# Fitting a nanobody to a YdhG-like domain

This site on a YdhG-like domain-containing protein from Pseudomonadota posed a mixed chemical problem. Its tyrosines and methionines offered nonpolar surface, but they lay among positive charges and exposed backbone, which are costly to bury without polar partners. All structures and binding outcomes here were computed, and none was measured.

Target sequence: MASSAAKTVAAYLAELAPERRAVVAAVRDLVKAHLPPGYVEEMSYGMIAWNIPLARYPKTYNGQPLCYAALAAQKNAYSLYLNCVYADSERERRLREAYARAGLKLDMGKSCLRFKSLDGLLSDEVGTIIASTSVEQYIAMYEASRKG

Starting nanobody: EVQLVESGGGVVQPGGSLRLSCAASGFTIDDYEMYWYRQAAGIERELIAYINIIGYTEYVDSVKGRFTISRDNSENTMYLQMNSLRAEDTGLYYCARGDGFFVLLGLPDPKFLHWGQGTLVTVSS

Structure prediction before any mutation:
Amino acid sequence: MASSAAKTVAAYLAELAPERRAVVAAVRDLVKAHLPPGYVEEMSYGMIAWNIPLARYPKTYNGQPLCYAALAAQKNAYSLYLNCVYADSERERRLREAYARAGLKLDMGKSCLRFKSLDGLLSDEVGTIIASTSVEQYIAMYEASRKG
Amino acid sequence: EVQLVESGGGVVQPGGSLRLSCAASGFTIDDYEMYWYRQAAGIERELIAYINIIGYTEYVDSVKGRFTISRDNSENTMYLQMNSLRAEDTGLYYCARGDGFFVLLGLPDPKFLHWGQGTLVTVSS
Repeated sequence: MASSAAKTVAAYLAELAPERRAVVAAVRDLVKAHLPPGYVEEMSYGMIAWNIPLARYPKTYNGQPLCYAALAAQKNAYSLYLNCVYADSERERRLREAYARAGLKLDMGKSCLRFKSLDGLLSDEVGTIIASTSVEQYIAMYEASRKG
Repeated sequence: EVQLVESGGGVVQPGGSLRLSCAASGFTIDDYEMYWYRQAAGIERELIAYINIIGYTEYVDSVKGRFTISRDNSENTMYLQMNSLRAEDTGLYYCARGDGFFVLLGLPDPKFLHWGQGTLVTVSS
């Protein structure tokens, strides 16, 4: 799937076929419903991203905003990045256990959860993960990862 | 398990072209962010191009318009097409796989990359 040049989330959603738009919009709403204060929604590199603005925290290793979560439609699936899971093995373990209990396959790299439909996404567990980490906590996790 | 094997390097004259390959095993190449780095003698590895999981590509200014990154899922291989080569493009070229972390977008933290072995490109007249 070619990357989107959309500058706004509304424009990005409008580019998607209706079925895919509905899935992306539902997951976007899930994220927004649980997102702690201080994260900002924007389009970044063809994805819907929820970032800490550089005005709040400029000290990233590459001068780009810290990314807490991101969402994109791919050719045959959807990807939801949950970056606080990468930095915390307990969150990752909890998520894997929840999927196992539900009888669902977890298709996840380090922080990128891939799914083909809303039925393949444990919305309650994902929402809990999204709500788990304040901007201050996420910055602290980032800074701790840099000292290793 | 996870392996990246670069190939296609060689000696070429200024203005010439080369296509580098990065054959991946142990994972599906489209599921990960993939990177090309190069290292000239006495210098740290520098990122030159990347492609993210949705196909977005970015290049450093010095190679923009001359280099093109692509992927082929049927071959599980990433490519770097290098045109209009210059002497300053000489170096060891590495592919790398992302592993997800705090700064998803833009330059990766090299500490979290899986690296190939490298392929040598020499541009000489």

Numbering runs sequentially along each chain, not by an antibody scheme. Each variant was made from, and compared with, the best binder so far, called the incumbent. The mutations lay in the nanobody's binding loops, CDR1 to CDR3.

(1) With glycine in place of Leu105 in CDR3, binding was expected to rise sharply. Leucine had rested against target Ser44, Tyr45 and Met47, whereas glycine made a backbone hydrogen bond to target Asn62. Binder Gly98 also gained a backbone bond to target Lys110. Removing the side chain probably let the loop settle more favorably. This variant became the incumbent.

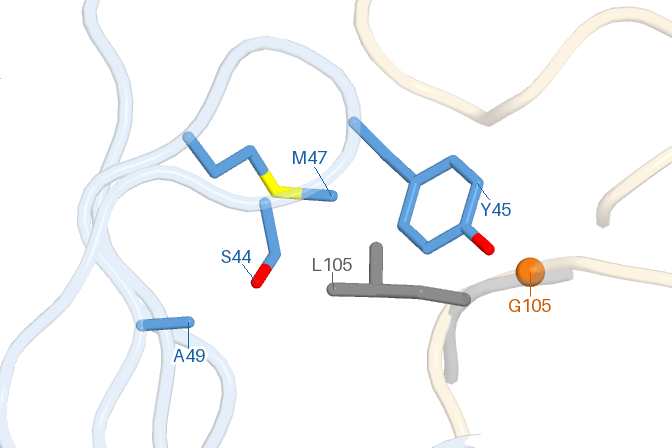
Glycine in place of Leu105 near target Ser44, Tyr45 and Met47, with the old residue gray, the new orange and the target blue. These views use one predicted model apiece and draw its polar contacts as dashes; some don't hold up in repeat predictions, and the text doesn't count them.

(2) The variant with methionine in place of Tyr56 in CDR2 was predicted to bind worse. Both side chains touched target Ser3 and Tyr45, but a flat ring may suit that surface better than a flexible chain. Elsewhere, two backbone bonds to target Lys110 gave way to a salt bridge.

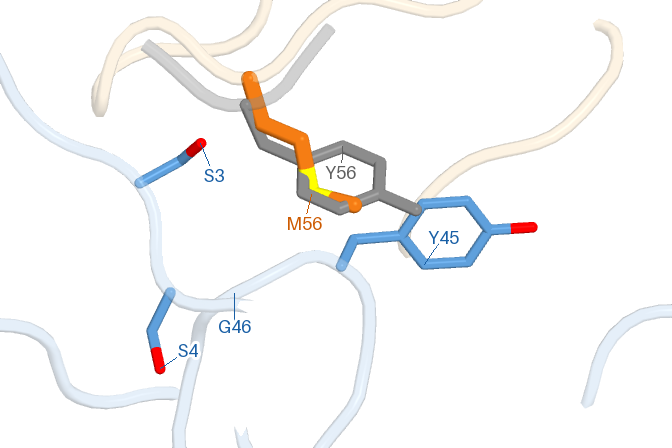
Methionine in place of Tyr56, beside target Ser3 and Tyr45.

(3) With phenylalanine in place of Gly105, the modelled binder engaged the target far less strongly than the incumbent did. The ring reached target Ser44 and Tyr45, as leucine had, but the backbone bond to target Asn62 disappeared. Added nonpolar contact was apparently a poor exchange.

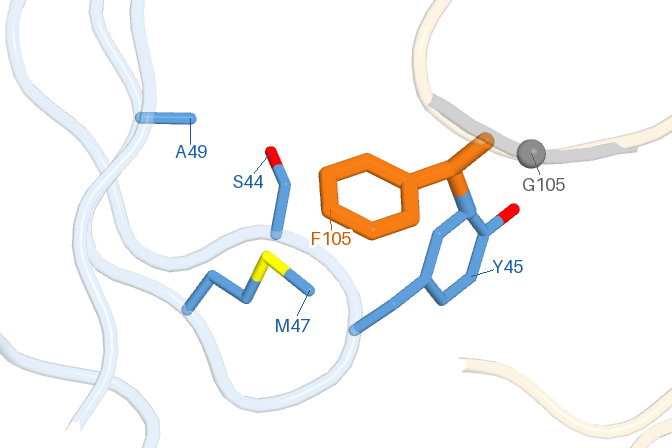
Phenylalanine in place of Gly105, near target Ser44 and Tyr45.

(4) For proline in place of Gly106 in CDR3, the model expected binding to hold. Proline lay against target Tyr45, where glycine had made a backbone hydrogen bond, and the two interactions seemed to balance. The incumbent stayed.

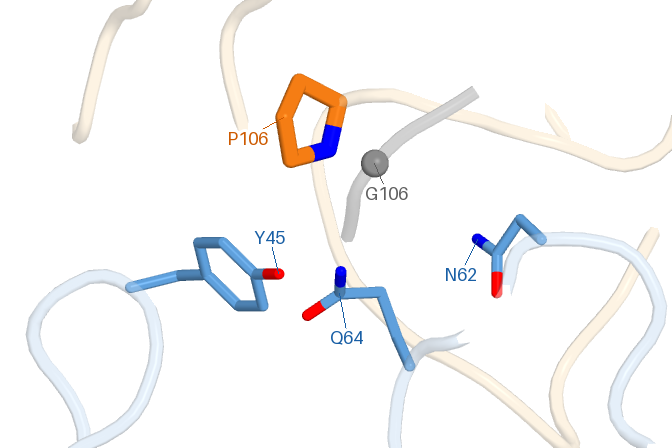
Proline in place of Gly106, with target Tyr45 and Asn62.

(5) Histidine in place of Ile53 in CDR2 gave a much worse predicted binder. It kept contact with target Tyr81 and reached Met47, but lost target Cys112 and the backbone bond to Gln74. A polar ring may fit this largely nonpolar patch of strands poorly.

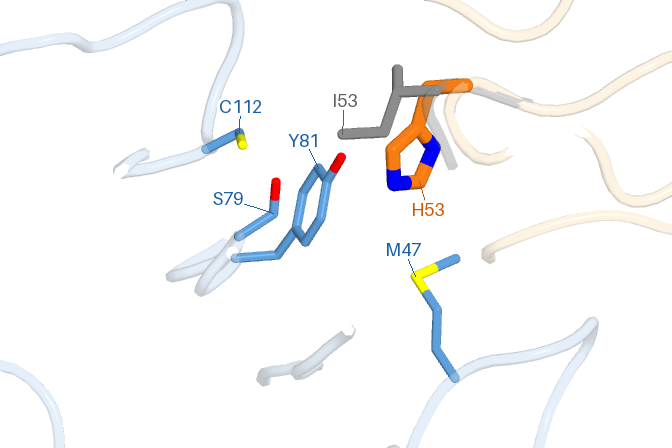
Histidine in place of Ile53, among target Met47, Tyr81 and Cys112.

(6) With tyrosine in place of Gly105, computed engagement was far weaker than the incumbent's. Tyrosine spread across target Tyr45, Met47 and Tyr81, yet lacked the bond to target Asn62. Leucine, phenylalanine and tyrosine all trailed glycine, suggesting that bulk itself was the difficulty.

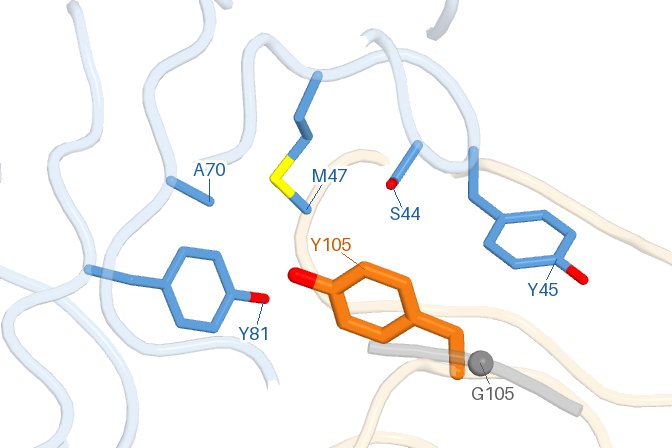
Tyrosine in place of Gly105, beside target Tyr45, Met47 and Tyr81.

(7) For methionine in place of Val103 in CDR3, binding was expected to fall steeply. Valine had nestled against target Tyr61, Gln64 and Leu66, while methionine found no lasting partner. The longer chain probably could not fit the same space, despite being hydrophobic too.

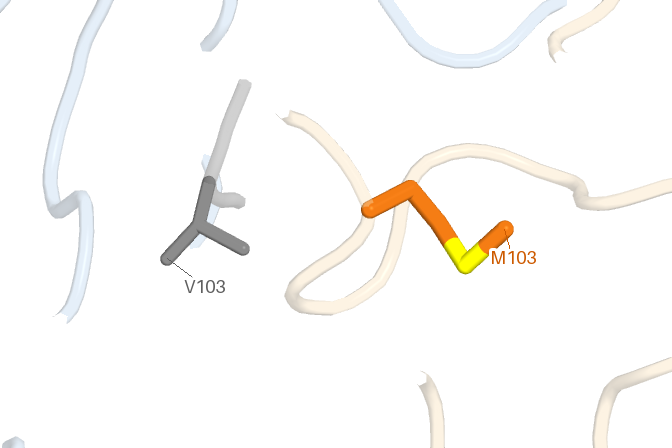
Methionine in place of Val103, with the old binder laid onto the new pose.

(8) The variant with tryptophan in place of Gly100 in CDR3 bound worse in the prediction. The indole met target Tyr86 and Ala87, but binder positions 98 and 100 both lost their backbone bonds to target Lys110. Those bonds may have been worth more than the new packing.

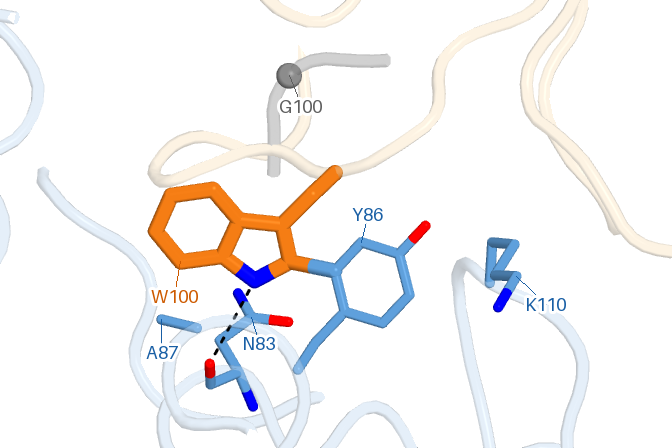
Tryptophan in place of Gly100, near target Tyr86, Ala87 and Lys110.

(9) With asparagine in place of Gly98, aspartate in place of Gly100 and proline in place of Gly106, the binder was predicted to engage far more strongly. Positions 98 and 100 kept their backbone bonds to target Lys110, Asp100 added a salt bridge to target Arg146, and Pro106 leaned on target Tyr45. Charge pairing and a stiffer CDR3 could both have helped, although no single mutation could be credited, and proline alone had been neutral. All three passed into the new incumbent.

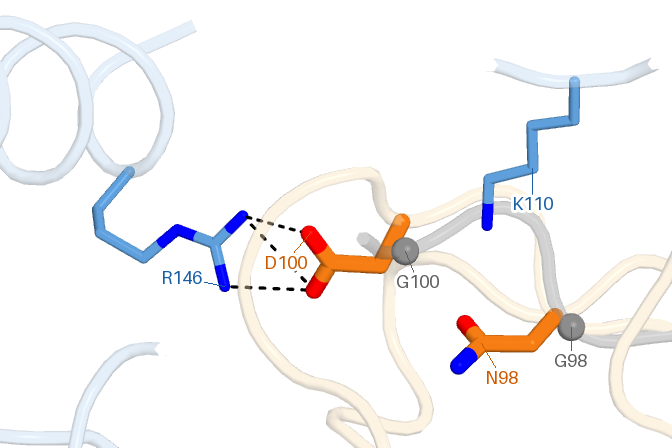
Aspartate in place of Gly100 and asparagine in place of Gly98, with target Lys110 and Arg146.

(10) For glutamine in place of Ile54 in CDR2, the model expected binding to fall. Glutamine retained target Met47, Ala72 and Gln74 but lost Gly46. Its amide gained no hydrogen bond, which perhaps left the cost of shedding water unpaid.

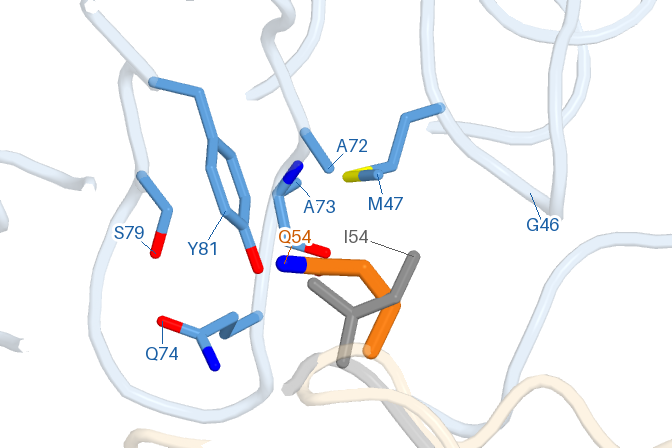
Glutamine in place of Ile54, among target Gly46, Met47, Ala72 and Gln74.

(11) Valine in place of Tyr56, glutamate in place of Asp109 and tryptophan in place of Phe112 together made a worse predicted binder. The two CDR3 replacements preserved their contacts, including the salt bridge to target Arg146. Valine touched target Ser3 instead of Tyr45 and Gly46, a plausible but unisolated cause.

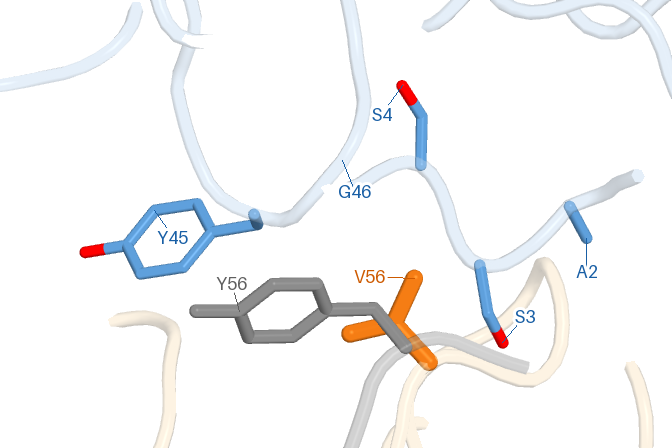
Valine in place of Tyr56, near target Ser3, Tyr45 and Gly46.

(12) With glutamate in place of Tyr32, methionine in place of Phe102 and phenylalanine in place of Pro110, modelled engagement was weaker. In CDR1, Glu32 exchanged packing on target Lys110 for a salt bridge. In CDR3, Met102 kept target Tyr138, Met141 and Tyr142 but lost Ser145, and Phe110 only grazed target Tyr61, which proline had rested on. Looser packing may have outweighed the new charge pair.

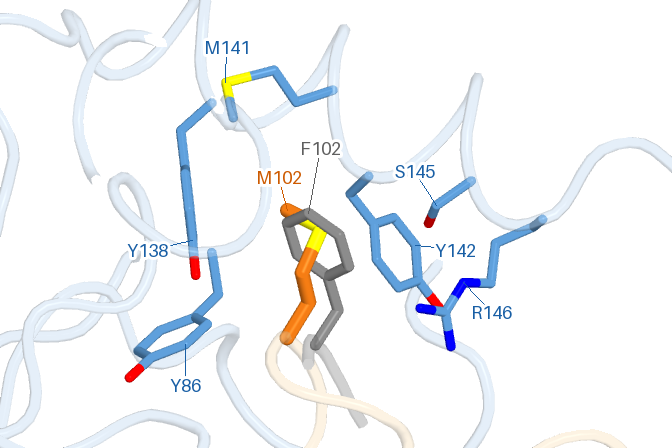
Methionine in place of Phe102, with target Tyr138, Met141, Tyr142 and Ser145.

(13) For tyrosine in place of Ile53, glutamine in place of Asp100 and serine in place of Pro108, binding was expected to decline. Tyr53, like histidine before it, lost target Gln74 and Cys112. Neutral Gln100 gave up both the salt bridge to target Arg146 and the backbone bond to target Lys110. Either change could have mattered, while binder position 108 remained peripheral.

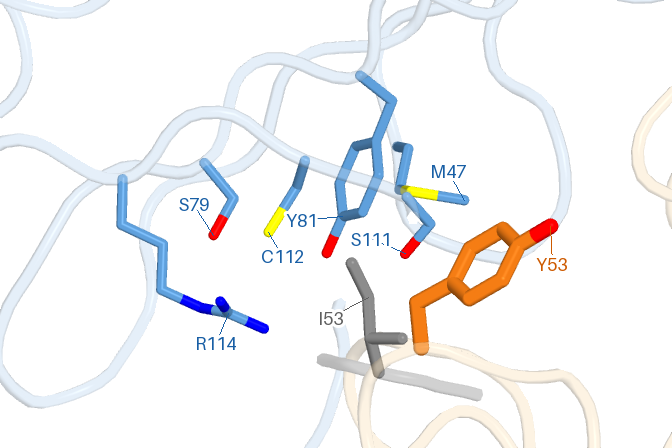
Tyrosine in place of Ile53, near target Met47, Tyr81 and Cys112.

(14) The variant with isoleucine in place of Val103 was predicted to bind about equally and was not retained. Both residues touched target Tyr61, Asn62 and Tyr142. Unlike methionine, isoleucine shares valine's branching next to the backbone, which probably explained the tolerance.

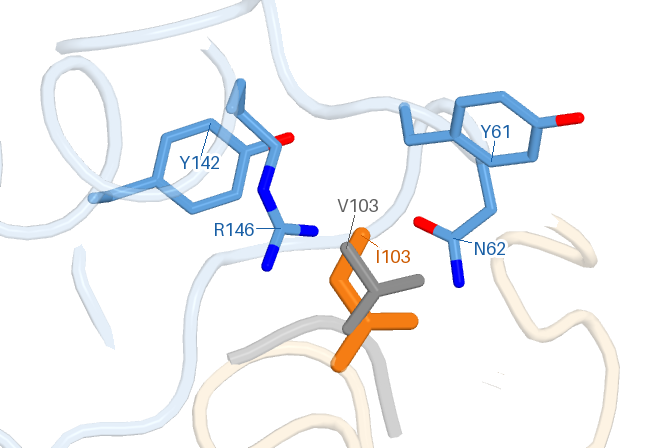
Isoleucine in place of Val103, beside target Tyr61, Asn62 and Tyr142.

(15) With serine in place of Asp30, asparagine in place of Thr57 and histidine in place of Phe101, computed engagement roughly matched that of the incumbent, which stayed. In CDR3, His101 kept phenylalanine's neighbors and added hydrogen bonds to target Ser111 and the Tyr86 backbone. Ser30 lost a backbone bond to target Arg114, and Asn57 lay off the interface. Gains and losses may have cancelled.

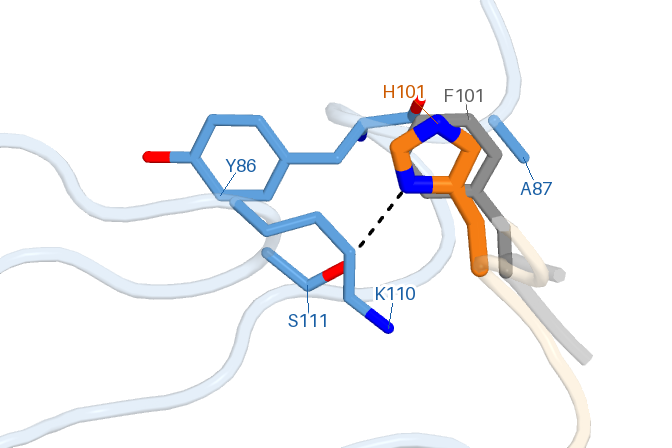
Histidine in place of Phe101, among target Tyr86, Lys110 and Ser111.

(16) For glutamate in place of Asp31 in CDR1, predicted binding held, and the incumbent stood. Glutamate still touched target Gly109, but lost the salt bridge to target Arg114 and approached the like charge of target Asp107. The contacts did not explain why this cost so little.

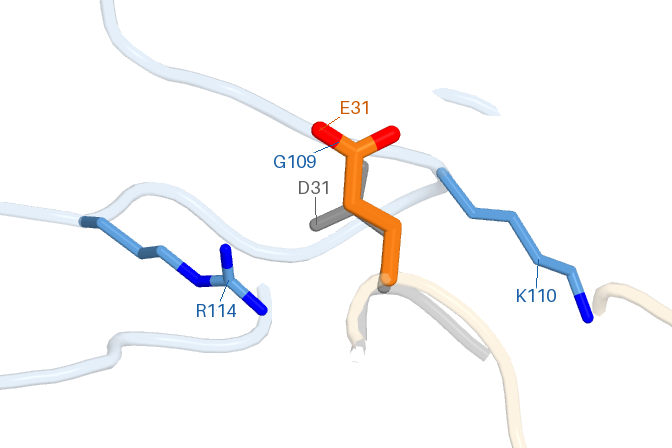
Glutamate in place of Asp31, near target Gly109 and Arg114.

(17) Threonine in place of Tyr56, tyrosine in place of Phe101 and serine in place of Phe102 gave a far worse binder in the model. Thr56 lost target Tyr45 and Gly46, and Tyr101 shifted from target Tyr86 and Lys110 to Tyr81 and Asn83. Ser102 formed hydrogen bonds to target Cys67 and Arg146 but left Tyr138, Met141 and Ser145. The polar gains apparently could not replace the aromatic packing.

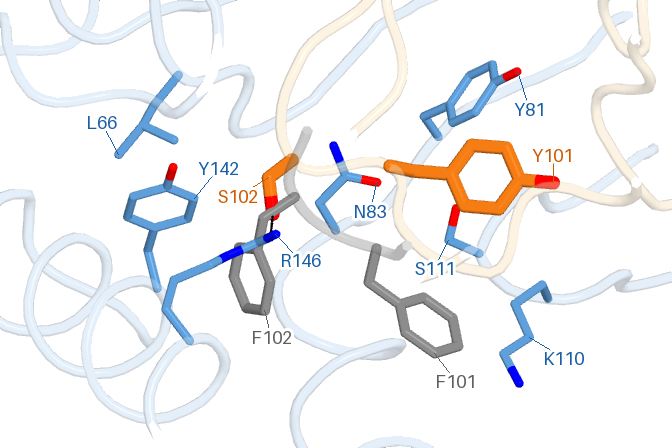
Serine in place of Phe102 and tyrosine in place of Phe101, with target Tyr81, Asn83, Tyr142 and Arg146.

(18) With leucine in place of Asn52 and tyrosine in place of both Asp100 and Leu104, the binder was predicted to engage far less strongly. In CDR2, Leu52 lost asparagine's hydrogen bond to the backbone of target Tyr45. Tyr100 forfeited the salt bridge to target Arg146, and Tyr104 added packing on target Tyr45, Met47 and Cys67. Lost polar pairing or crowding could have been responsible.

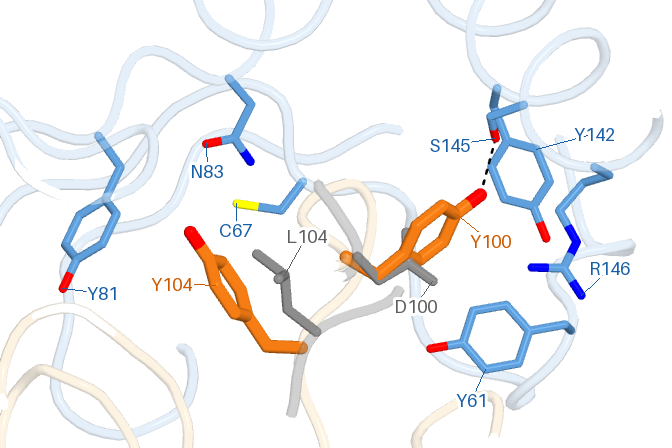
Tyrosine in place of both Leu104 and Asp100, near target Tyr61, Cys67, Tyr142 and Arg146.

The best design was variant 9, carrying Asn98, Asp100, Gly105 and Pro106. It was predicted to bind far better than the start, through a confidently modelled interface.

Final sequence: EVQLVESGGGVVQPGGSLRLSCAASGFTIDDYEMYWYRQAAGIERELIAYINIIGYTEYVDSVKGRFTISRDNSENTMYLQMNSLRAEDTGLYYCARNDDFFVLGPLPDPKFLHWGQGTLVTVSS

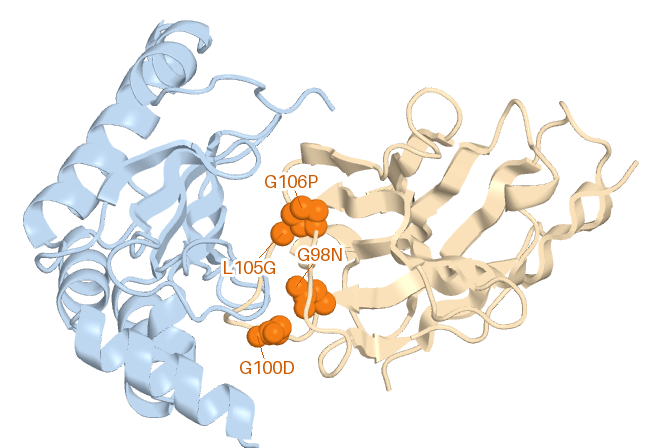
The final complex, with the target pale blue, the binder pale orange and side chains that differ from the start as orange spheres.

The predictions favored a CDR3 that combined backbone hydrogen bonds to target Asn62 and Lys110 with well-placed side chains. These were aromatic Phe102 against the target helix bearing Tyr138 and Tyr142, a ring at 101 beside target Tyr86, valine or isoleucine at 103, and acids at 100 and 109 paired with target Arg146. In CDR2 they favored isoleucine at 53 and 54 against the target's strands, with Asn52 and Tyr56 meeting target Tyr45. Support for the choices at binder positions 52, 100, 101, 102 and 109 rested on contacts and combined mutations, and so was less certain.

The predictions weighed most clearly against bulk at binder position 105, where glycine did best, and against methionine at 103 and histidine at 53. Large rings at 100 also fared poorly. Extra side-chain contact tended not to pay when it displaced backbone hydrogen bonds.